Q: What are the two sequences?

A: The target is an Actinomycetota mycothiol-dependent maleylpyruvate isomerase metal-binding domain-containing protein: MTSQDDYVAASIIFGQQLMELADDEWFFSTPCPEWDVRTIVAHVILGEAMFVDLLKGGVIESFTDIDVSILGPNPIATWRGTAVAAIDVASQQEVETKKYEHPLGNIDGTTIIGLRVTENLVHASDIAQACGRRIELPNELADRCLDFWAPLTDALSASDMIGDPVMPPEDASPGIRLLCLMGREINFLP

The starting binder is an 89-residue minibinder: MLTRRENFVFFALEAIFFLLRRRYGDDDYTLEIDEDGDEVTLRRRDDDTFRDVLDGDAFDKLEEFLARFFENPDDLVPLFERLLSRRRR

Predicted starting complex, target first:
Amino acid sequence: MTSQDDYVAASIIFGQQLMELADDEWFFSTPCPEWDVRTIVAHVILGEAMFVDLLKGGVIESFTDIDVSILGPNPIATWRGTAVAAIDVASQQEVETKKYEHPLGNIDGTTIIGLRVTENLVHASDIAQACGRRIELPNELADRCLDFWAPLTDALSASDMIGDPVMPPEDASPGIRLLCLMGREINFLP
Amino acid sequence: MLTRRENFVFFALEAIFFLLRRRYGDDDYTLEIDEDGDEVTLRRRDDDTFRDVLDGDAFDKLEEFLARFFENPDDLVPLFERLLSRRRR
């Protein structure tokens, strides 16, 4: 499995949560403080658009206010447009070796893809949890994300963009360990 | 206008198509779902004569496709090669 394969899988997992949203669920509070479901979706769409711009030779700013009006009248169609564009640029051969100016530093394209993979998986879980559902992240995909983050632990600790890591249960699945690494409190596994 | 389910399923197939094109190289393909959701047509942008239709209940076929992607993405290779074979023959 390549990082591009993982990005496709993660995007599909995220899109499944959008497909399953009832109309009122878009306004539910999430594990992300101050963010409802539509704010998470807008954040993911913005991240995809910024990823596309970066890989096409642009430069991204480290933060913006999230404008939920970018969802438009058909949020899933808006998400599909940016998600397809993001996967298209991620699939280009040069991405594996080229370095890009990212807010976290001058990093290669596979590292940026790993960030996007993690974003999609964790926010898919945030949406599911907001709606009273639990999703199971594929074990091998979650394990590859854990391996991706292992050498980057210091970058996680220095970033205010992700909550403080949570200690996982001793018998946690790879998916639960990933969510805990990203600051999610998953203590209620049935 | 596409439903939520149609938007998601069409996205998933296009995303998997980008992966398969990356692995096998080749042309700019798109997927079309008819308005009734009964058929999924593989189209090639550069060749209007190329056309393949996934048979039967289109959404059941798309769901089977997605399940194979998550269990073993390489299981999609024979299916994708069947869809492309009309270009070569």
């Amino acid at each position: 499995m390549t990082s591009q394969d993982d990005y496709v899988a993660a995007s599909i997992i995220f899109g499944q949560q959008l497909m399953e949203l009832a109309d009122d669920e878009w306004f539910f509070s999430t594990p992300c403080p101050e963010w409802d479901v539509r704010t998470i979706v807008a954040h993911v769409i913005l991240g995809e658009a910024m990823f596309v711009d970066l890989l096409k030779g642009g430069v991204i700013e480290s933060f913006t206010d999230i404008d939920v009006s970018i969802l438009g009248p058909n949020p899933i169609a808006t998400w599909r447009g940016t998600a397809v564009a993001a996967i298209d640029v991620a699939s280009q051969q040069e991405v594996e070796t080229k370095k890009y100016e990212h807010p976290l530093g001058n990093i290669d394209g596979t590292t940026i893809i790993g960030l996007r993979v993690t974003e999609n998986l964790v926010h898919a879980s945030d949406i599911a949890q907001a709606c009273g559902r639990r999703i199971e992240l594929p074990n091998e995909l979650a394990d590859r994300c854990l391996d991706f983050w292992a050498p980057l632990t210091d970058a996680l600790s220095a970033s205010d963009m992700i909550g403080d890591p949570v200690m996982p249960p001793e018998d946690a699945s790879p998916g639960i360990r990933l969510l805990c690494l990203m600051g999610r409190e998953i203590n209620f596994l049935p | 206008m596409l439903t939520r389910r149609e938007n998601f399923v069409f996205f998933a197939l296009e995303a998997i198509f980008f992966l398969l094109r990356r692995r096998y190289g080749d042309d700019d393909y798109t997927l079309e779902i008819d308005e009734d959701g009964d058929e999924v047509t593989l189209r090639r942008r550069d060749d209007d004569t190329f056309r393949d239709v996934l048979d039967g209940d289109a959404f059941d076929k798309l769901e089977e496709f997605l399940a194979r992607f998550f269990e073993n993405p390489d299981d999609l290779v024979p299916l994708f090669e069947r869809l492309l074979s009309r270009r070569r023959r």

Q: Where do they meet?

A: The binder's first helix lies across two largely helical stretches of the target, Gln4 to Met19 and Ile76 to Ser91, with its second helix alongside. All structures and effects on binding here are computed, not measured. Each round modifies the parent, the best design so far.

Q: The first round makes F11L, F18D and R22N. Binder Phe11 sits among target Ser11, Ile12, Trp79, Arg80, Ala83, Val84 and Ile87. Phe18 covers target Val84, Ile87 and Asp88, while Arg22 pairs with target Glu96. Is binding predicted to weaken?

A: Yes, greatly, and no reliable pose emerges. Lost hydrophobic surface or an aspartate near target Asp88 could be responsible, but the changes are not separated.

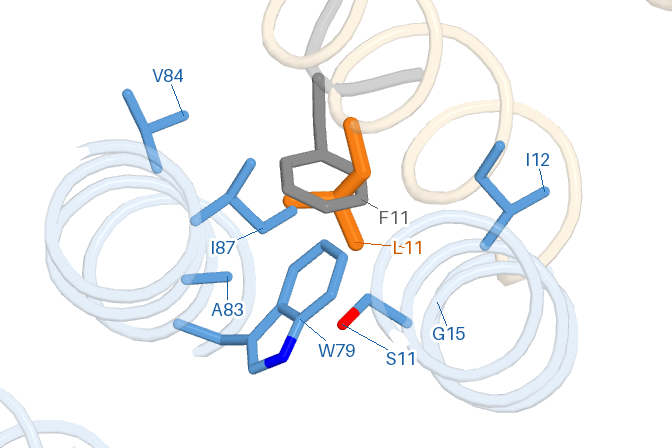
F11L laid onto the parent's pose near target Ile12, Trp79 and Ile87, with the old side chain gray, the new orange and target residues blue. Only one of the repeated predictions is pictured each time, with dashes for its possible hydrogen bonds; the text follows the consensus of the predictions, so the two can differ.

Q: Binder Leu2 grazes target Asn74 and Arg80, and Ala15 touches target Val8. Are L2T and A15G together predicted to be beneficial, detrimental or neutral?

A: Detrimental, with the binder's placement uncertain. Glycine may loosen the helix and remove a useful methyl group, though threonine could contribute.

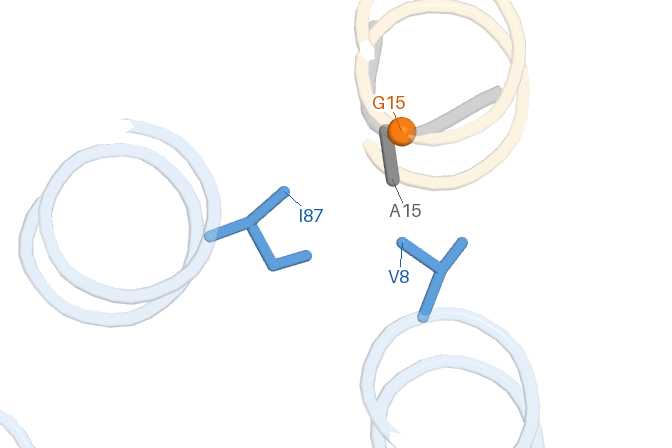
A15G near target Val8 and Ile87.

Q: Binder Arg5 touches target Met19, Leu19 meets target Gln4, Asp5 and Val8, and Arg22 pairs with target Glu96. Would R5E, L19F and R22Q be a predicted gain or loss?

A: Neither, so the parent stays. Glu5 still reaches target Met19, Phe19 keeps only target Asp5, and Gln22 loses the salt bridge. These contacts may be dispensable, or the effects may cancel.

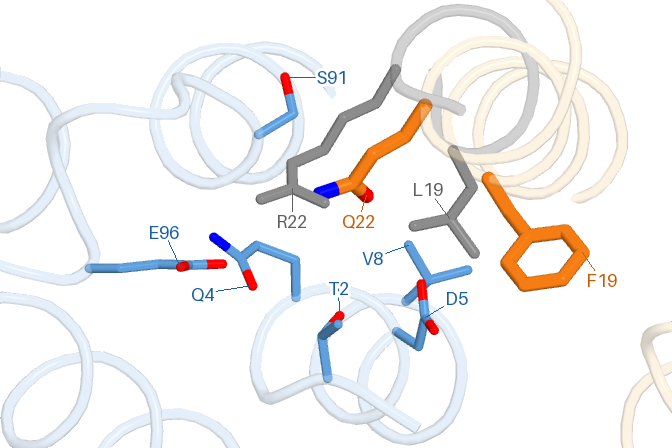
R22Q and L19F near target Gln4, Asp5, Val8 and Glu96.

Q: Binder Asn7 rests against target Ile76 and Ala77 and hydrogen-bonds to Arg80. Does N7M weaken the modelled interaction?

A: Yes, and the pose becomes doubtful. Methionine is longer and lacks the amide, so the site probably prefers a compact hydrogen-bond acceptor.

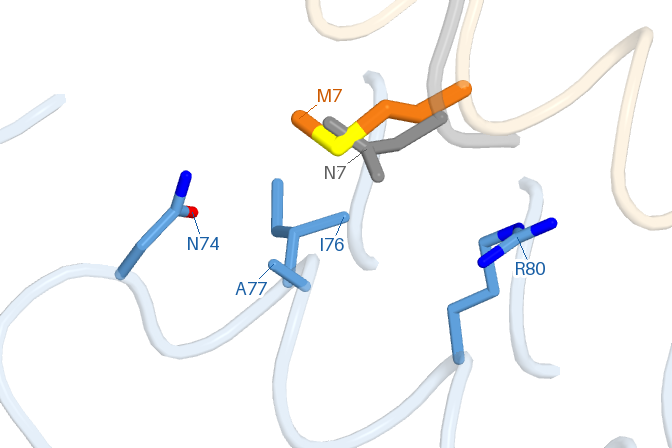
N7M beside target Ile76, Ala77 and Arg80.

Q: Binder Phe11 lies between target Ile12, Trp79, Ala83 and Ile87. How is F11L alone labelled in the predictions?

A: Strongly detrimental, with no dependable pose. Leucine is hydrophobic too, but apparently cannot fill the pocket as the ring does. This change could suffice to explain the first round.

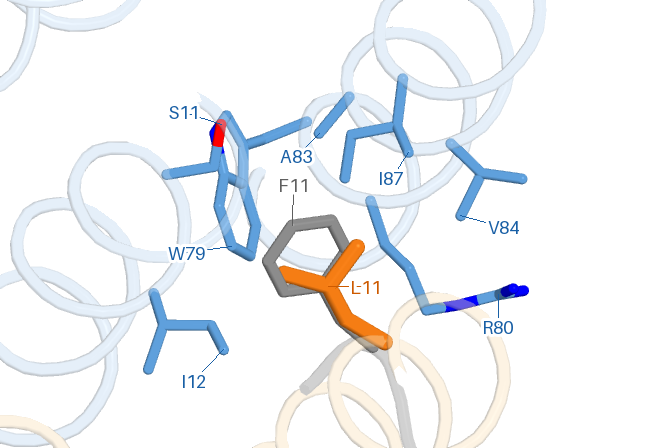
F11L among target Ile12, Trp79, Ala83, Val84 and Ile87.

Q: Binder Leu2, in a loop, only brushes target Asn74 and Arg80. Is L2F an expected gain or loss?

A: A gain, and it becomes the parent. The Phe2 backbone hydrogen-bonds to target Asn74, binder Arg4 adds a bond to the backbone of target Met19, and binder Ala15 reaches target Ile87. The ring may help indirectly, by seating this end of the helix.

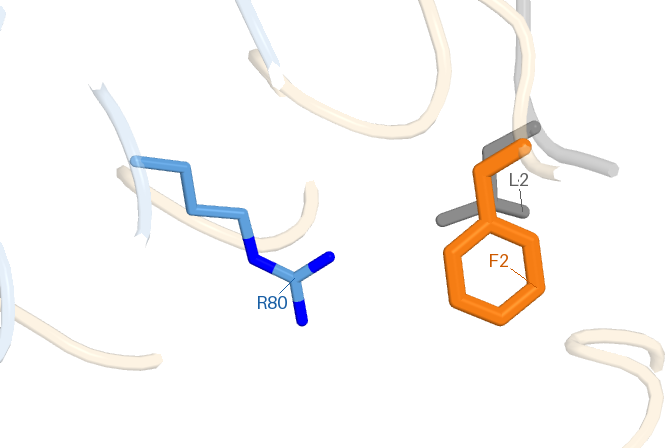
L2F near target Arg80.

Q: Binder Glu14 forms a salt bridge with target Arg80 and touches Val84. Does E14H weaken predicted binding?

A: Yes, sharply, leaving no trustworthy pose. Histidine is mostly uncharged, so it probably cannot replace the carboxylate as the arginine's partner.

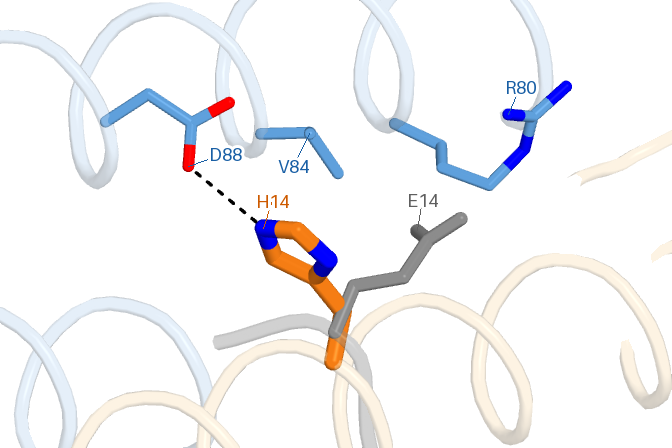
E14H near target Arg80, Val84 and Asp88.

Q: Binder Arg4 bonds to the backbone of target Met19 and Leu21, Asn7 to target Arg80, and Arg23 pairs with target Asp5. Which predicted label fits R4K, N7D and R23E?

A: Strongly detrimental, and the pose is unresolved. Glu23 would face a like charge, and Asp7 may suit its partly nonpolar surroundings poorly, but no single cause is established.

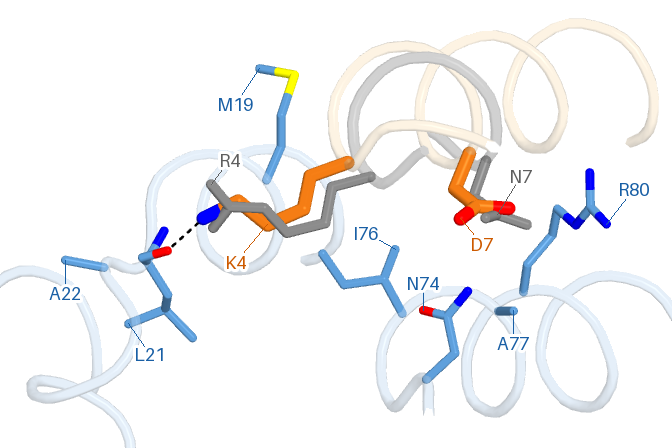
R4K and N7D near target Met19, Leu21, Ile76 and Arg80.

Q: Binder Glu39 is in a loop with no lasting target contact. Would E39T be a modelled gain or loss?

A: A loss. Thr39 also stays clear of the target, while binder Arg4 loses its bond to target Met19. Local contacts do not explain this result.

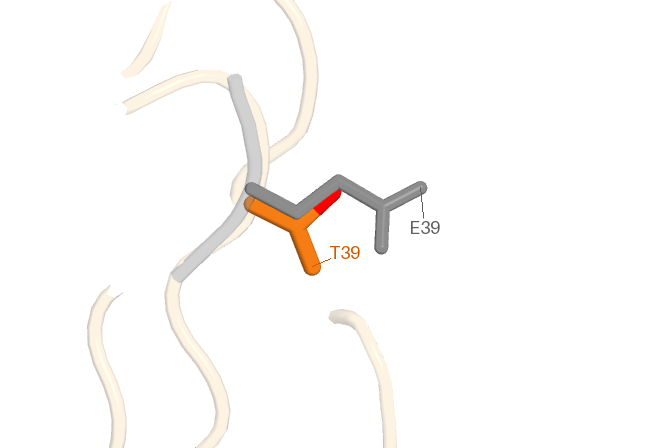
E39T, with no target residue close enough to draw.

Q: Binder Phe18 covers target Val84, Ile87 and Asp88, and Phe70 meets target Ala9, Ile13 and Pro138. Are F18I and F70V expected to weaken binding?

A: No, the predicted interaction tightens, and both carry forward. Ile18 keeps target Ile87 and Asp88, Val70 trades target Ile13 for Ile12, and binder Pro73 reaches target Asp5. Smaller side chains may let the helices settle better, though neither earns the credit alone.

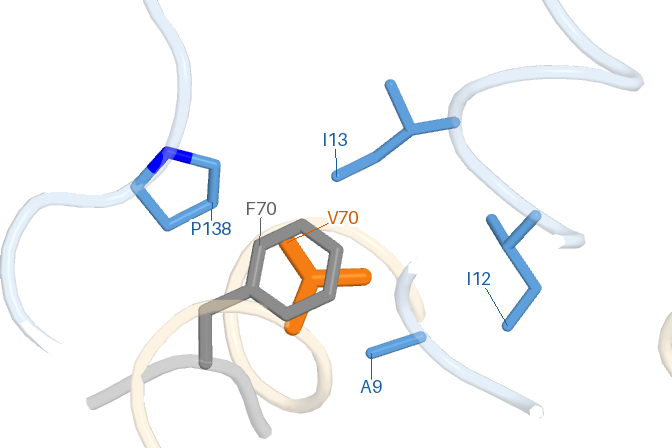
F70V near target Ala9, Ile12, Ile13 and Pro138.

Q: Binder Ala15 faces target Val8. Is A15Y computed to be beneficial, detrimental or neutral?

A: Strongly detrimental. Tyr15 still touches that valine, but binder Leu19 loses target Gln4, Asp5 and Val8. The ring probably wedges the surfaces apart.

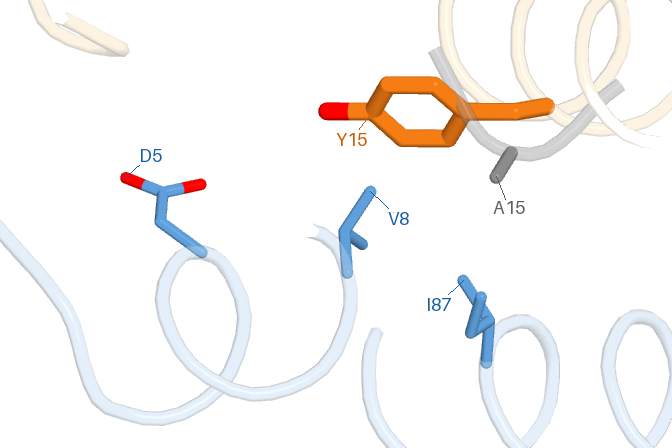
A15Y near target Asp5, Val8 and Ile87.

Q: Binder Arg4 touches target Ile76 and bonds to Leu21, Arg5 meets target Met19, and Ile18 meets target Ile87 and Asp88. Are R4W, R5Q and I18M a predicted gain or loss?

A: A large loss. Trp4 lies against target Trp26, Pro75 and Ile76 without the hydrogen bond, Gln5 keeps target Met19, and Met18 adds target Val84. Tryptophan might be too bulky, but the contacts offer no clear explanation.

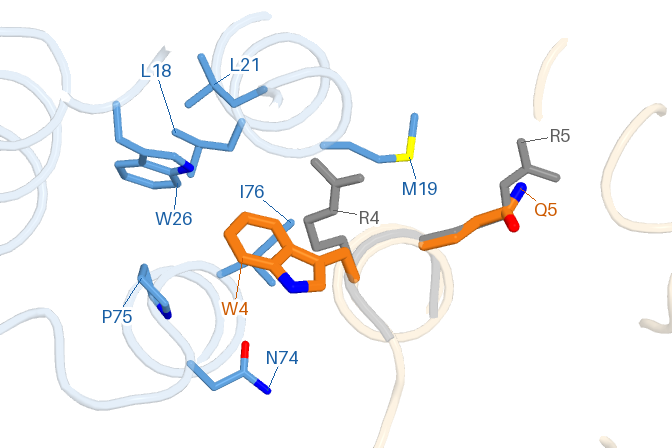
R4W and R5Q near target Met19, Trp26, Pro75 and Ile76.

Q: Binder Phe2 bonds to target Asn74, Leu19 meets target Gln4, Asp5 and Val8, and Glu71 touches target Pro138. Do F2Q, L19M and E71D weaken modelled binding?

A: Yes. Met19 keeps leucine's contacts, but Gln2 and Asp71 only skim their partners, and binder Arg21 loses its salt bridge to target Asp88. Giving up Phe2 is a plausible cause, given its earlier benefit.

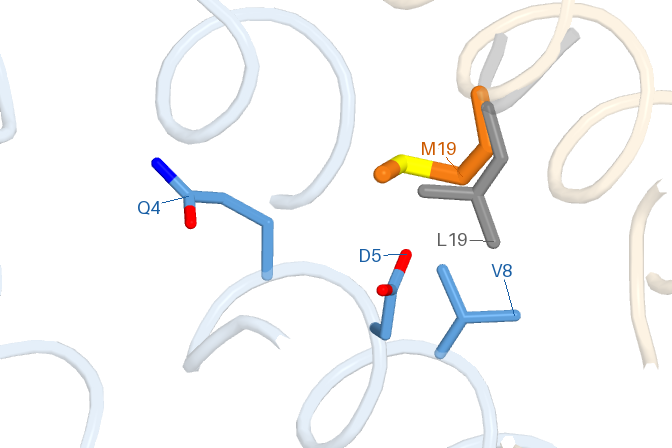
L19M beside target Gln4, Asp5 and Val8.

Q: Binder Arg22 touches target Gln4, bonds to the backbone of Ser91 and pairs with Glu96. What is the predicted label for R22K?

A: Neutral, and the parent stays. Lys22 keeps only the salt bridge, and binder Arg21 parts from target Asp88. As with glutamine earlier, position 22 seems tolerant.

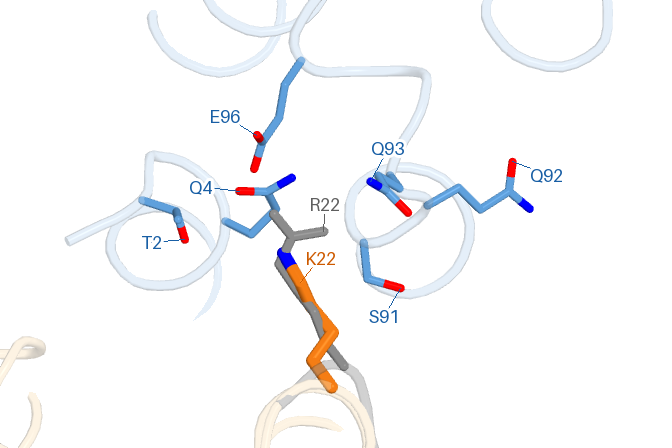
R22K near target Gln4, Ser91 and Glu96.

Q: Binder Arg4 contacts target Leu21 and Ile76, Phe8 lies along target Ile12, Gly15, Gln16 and Met19, and Glu71 touches target Pro138. Would R4M, F8Y and E71D be an expected gain or loss?

A: A gain, making a new parent. Met4 nestles against target Met19 and Ile76, while Tyr8 keeps the ring contacts and hydrogen-bonds to the backbone of target Ile12. Together these may outweigh Asp71 sitting near the like-charged target Glu140.

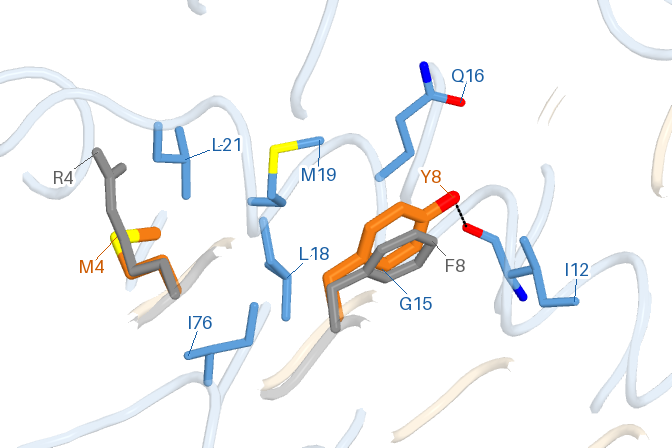
F8Y and R4M near target Ile12, Gln16, Met19 and Ile76.

Q: Binder Arg5 touches target Met19, Tyr8 bonds to target Ile12, and Phe80, in the third helix, has no persistent target contact. Do R5E, Y8F and F80I weaken predicted binding?

A: Yes. Glu5 and Phe8 keep their nonpolar contacts, and Ile80 stays off the target, but the hydroxyl's bond disappears. That suggests tyrosine matters, although Ile80 could also disturb the binder's fold.

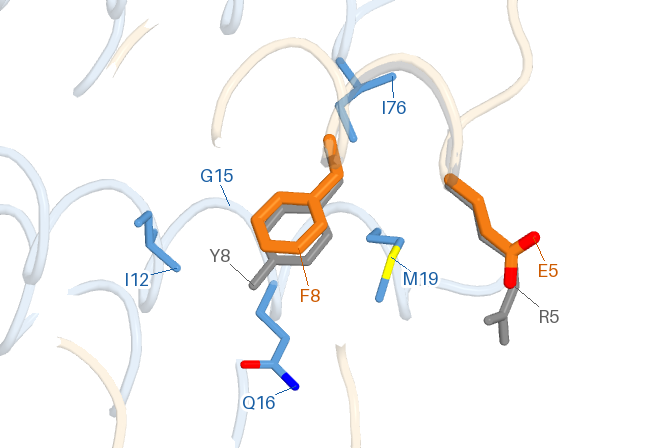
Y8F and R5E near target Ile12, Gln16 and Met19.

Q: Which design is best overall?

A: The one carrying L2F, R4M, F8Y, F18I, F70V and E71D, predicted to bind far better than the start, with a confidently modelled interface: MFTMRENYVFFALEAIFILLRRRYGDDDYTLEIDEDGDEVTLRRRDDDTFRDVLDGDAFDKLEEFLARFVDNPDDLVPLFERLLSRRRR

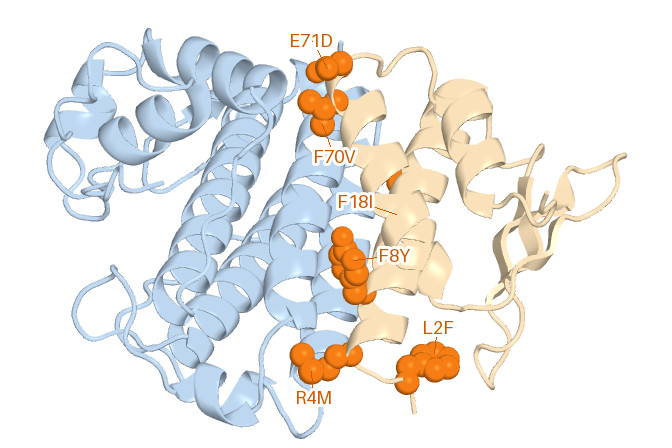
The final complex, with the target pale blue, the binder pale orange and changed side chains as orange spheres.

Q: What does this target want from a binder?

A: The predictions favor an aromatic anchor, binder Phe11, between target Ile12, Trp79 and Ile87. They favor binder Asn7 and Glu14 engaging target Arg80, a small Ala15 against target Val8, and phenylalanine at binder position 2.

With support only from combined changes, they also favor binder Met4 against target Met19 and Ile76, Tyr8 bonding to the target backbone, and branched hydrophobic residues at 18 and 70. Binder position 22 appears forgiving, and Asp71 has no demonstrated benefit of its own.

They disfavor shrinking the binder's anchor, crowding position 15 or replacing the polar partners of target Arg80. Even a distant loop change can lower predicted binding, and extra contacts do not guarantee an improvement.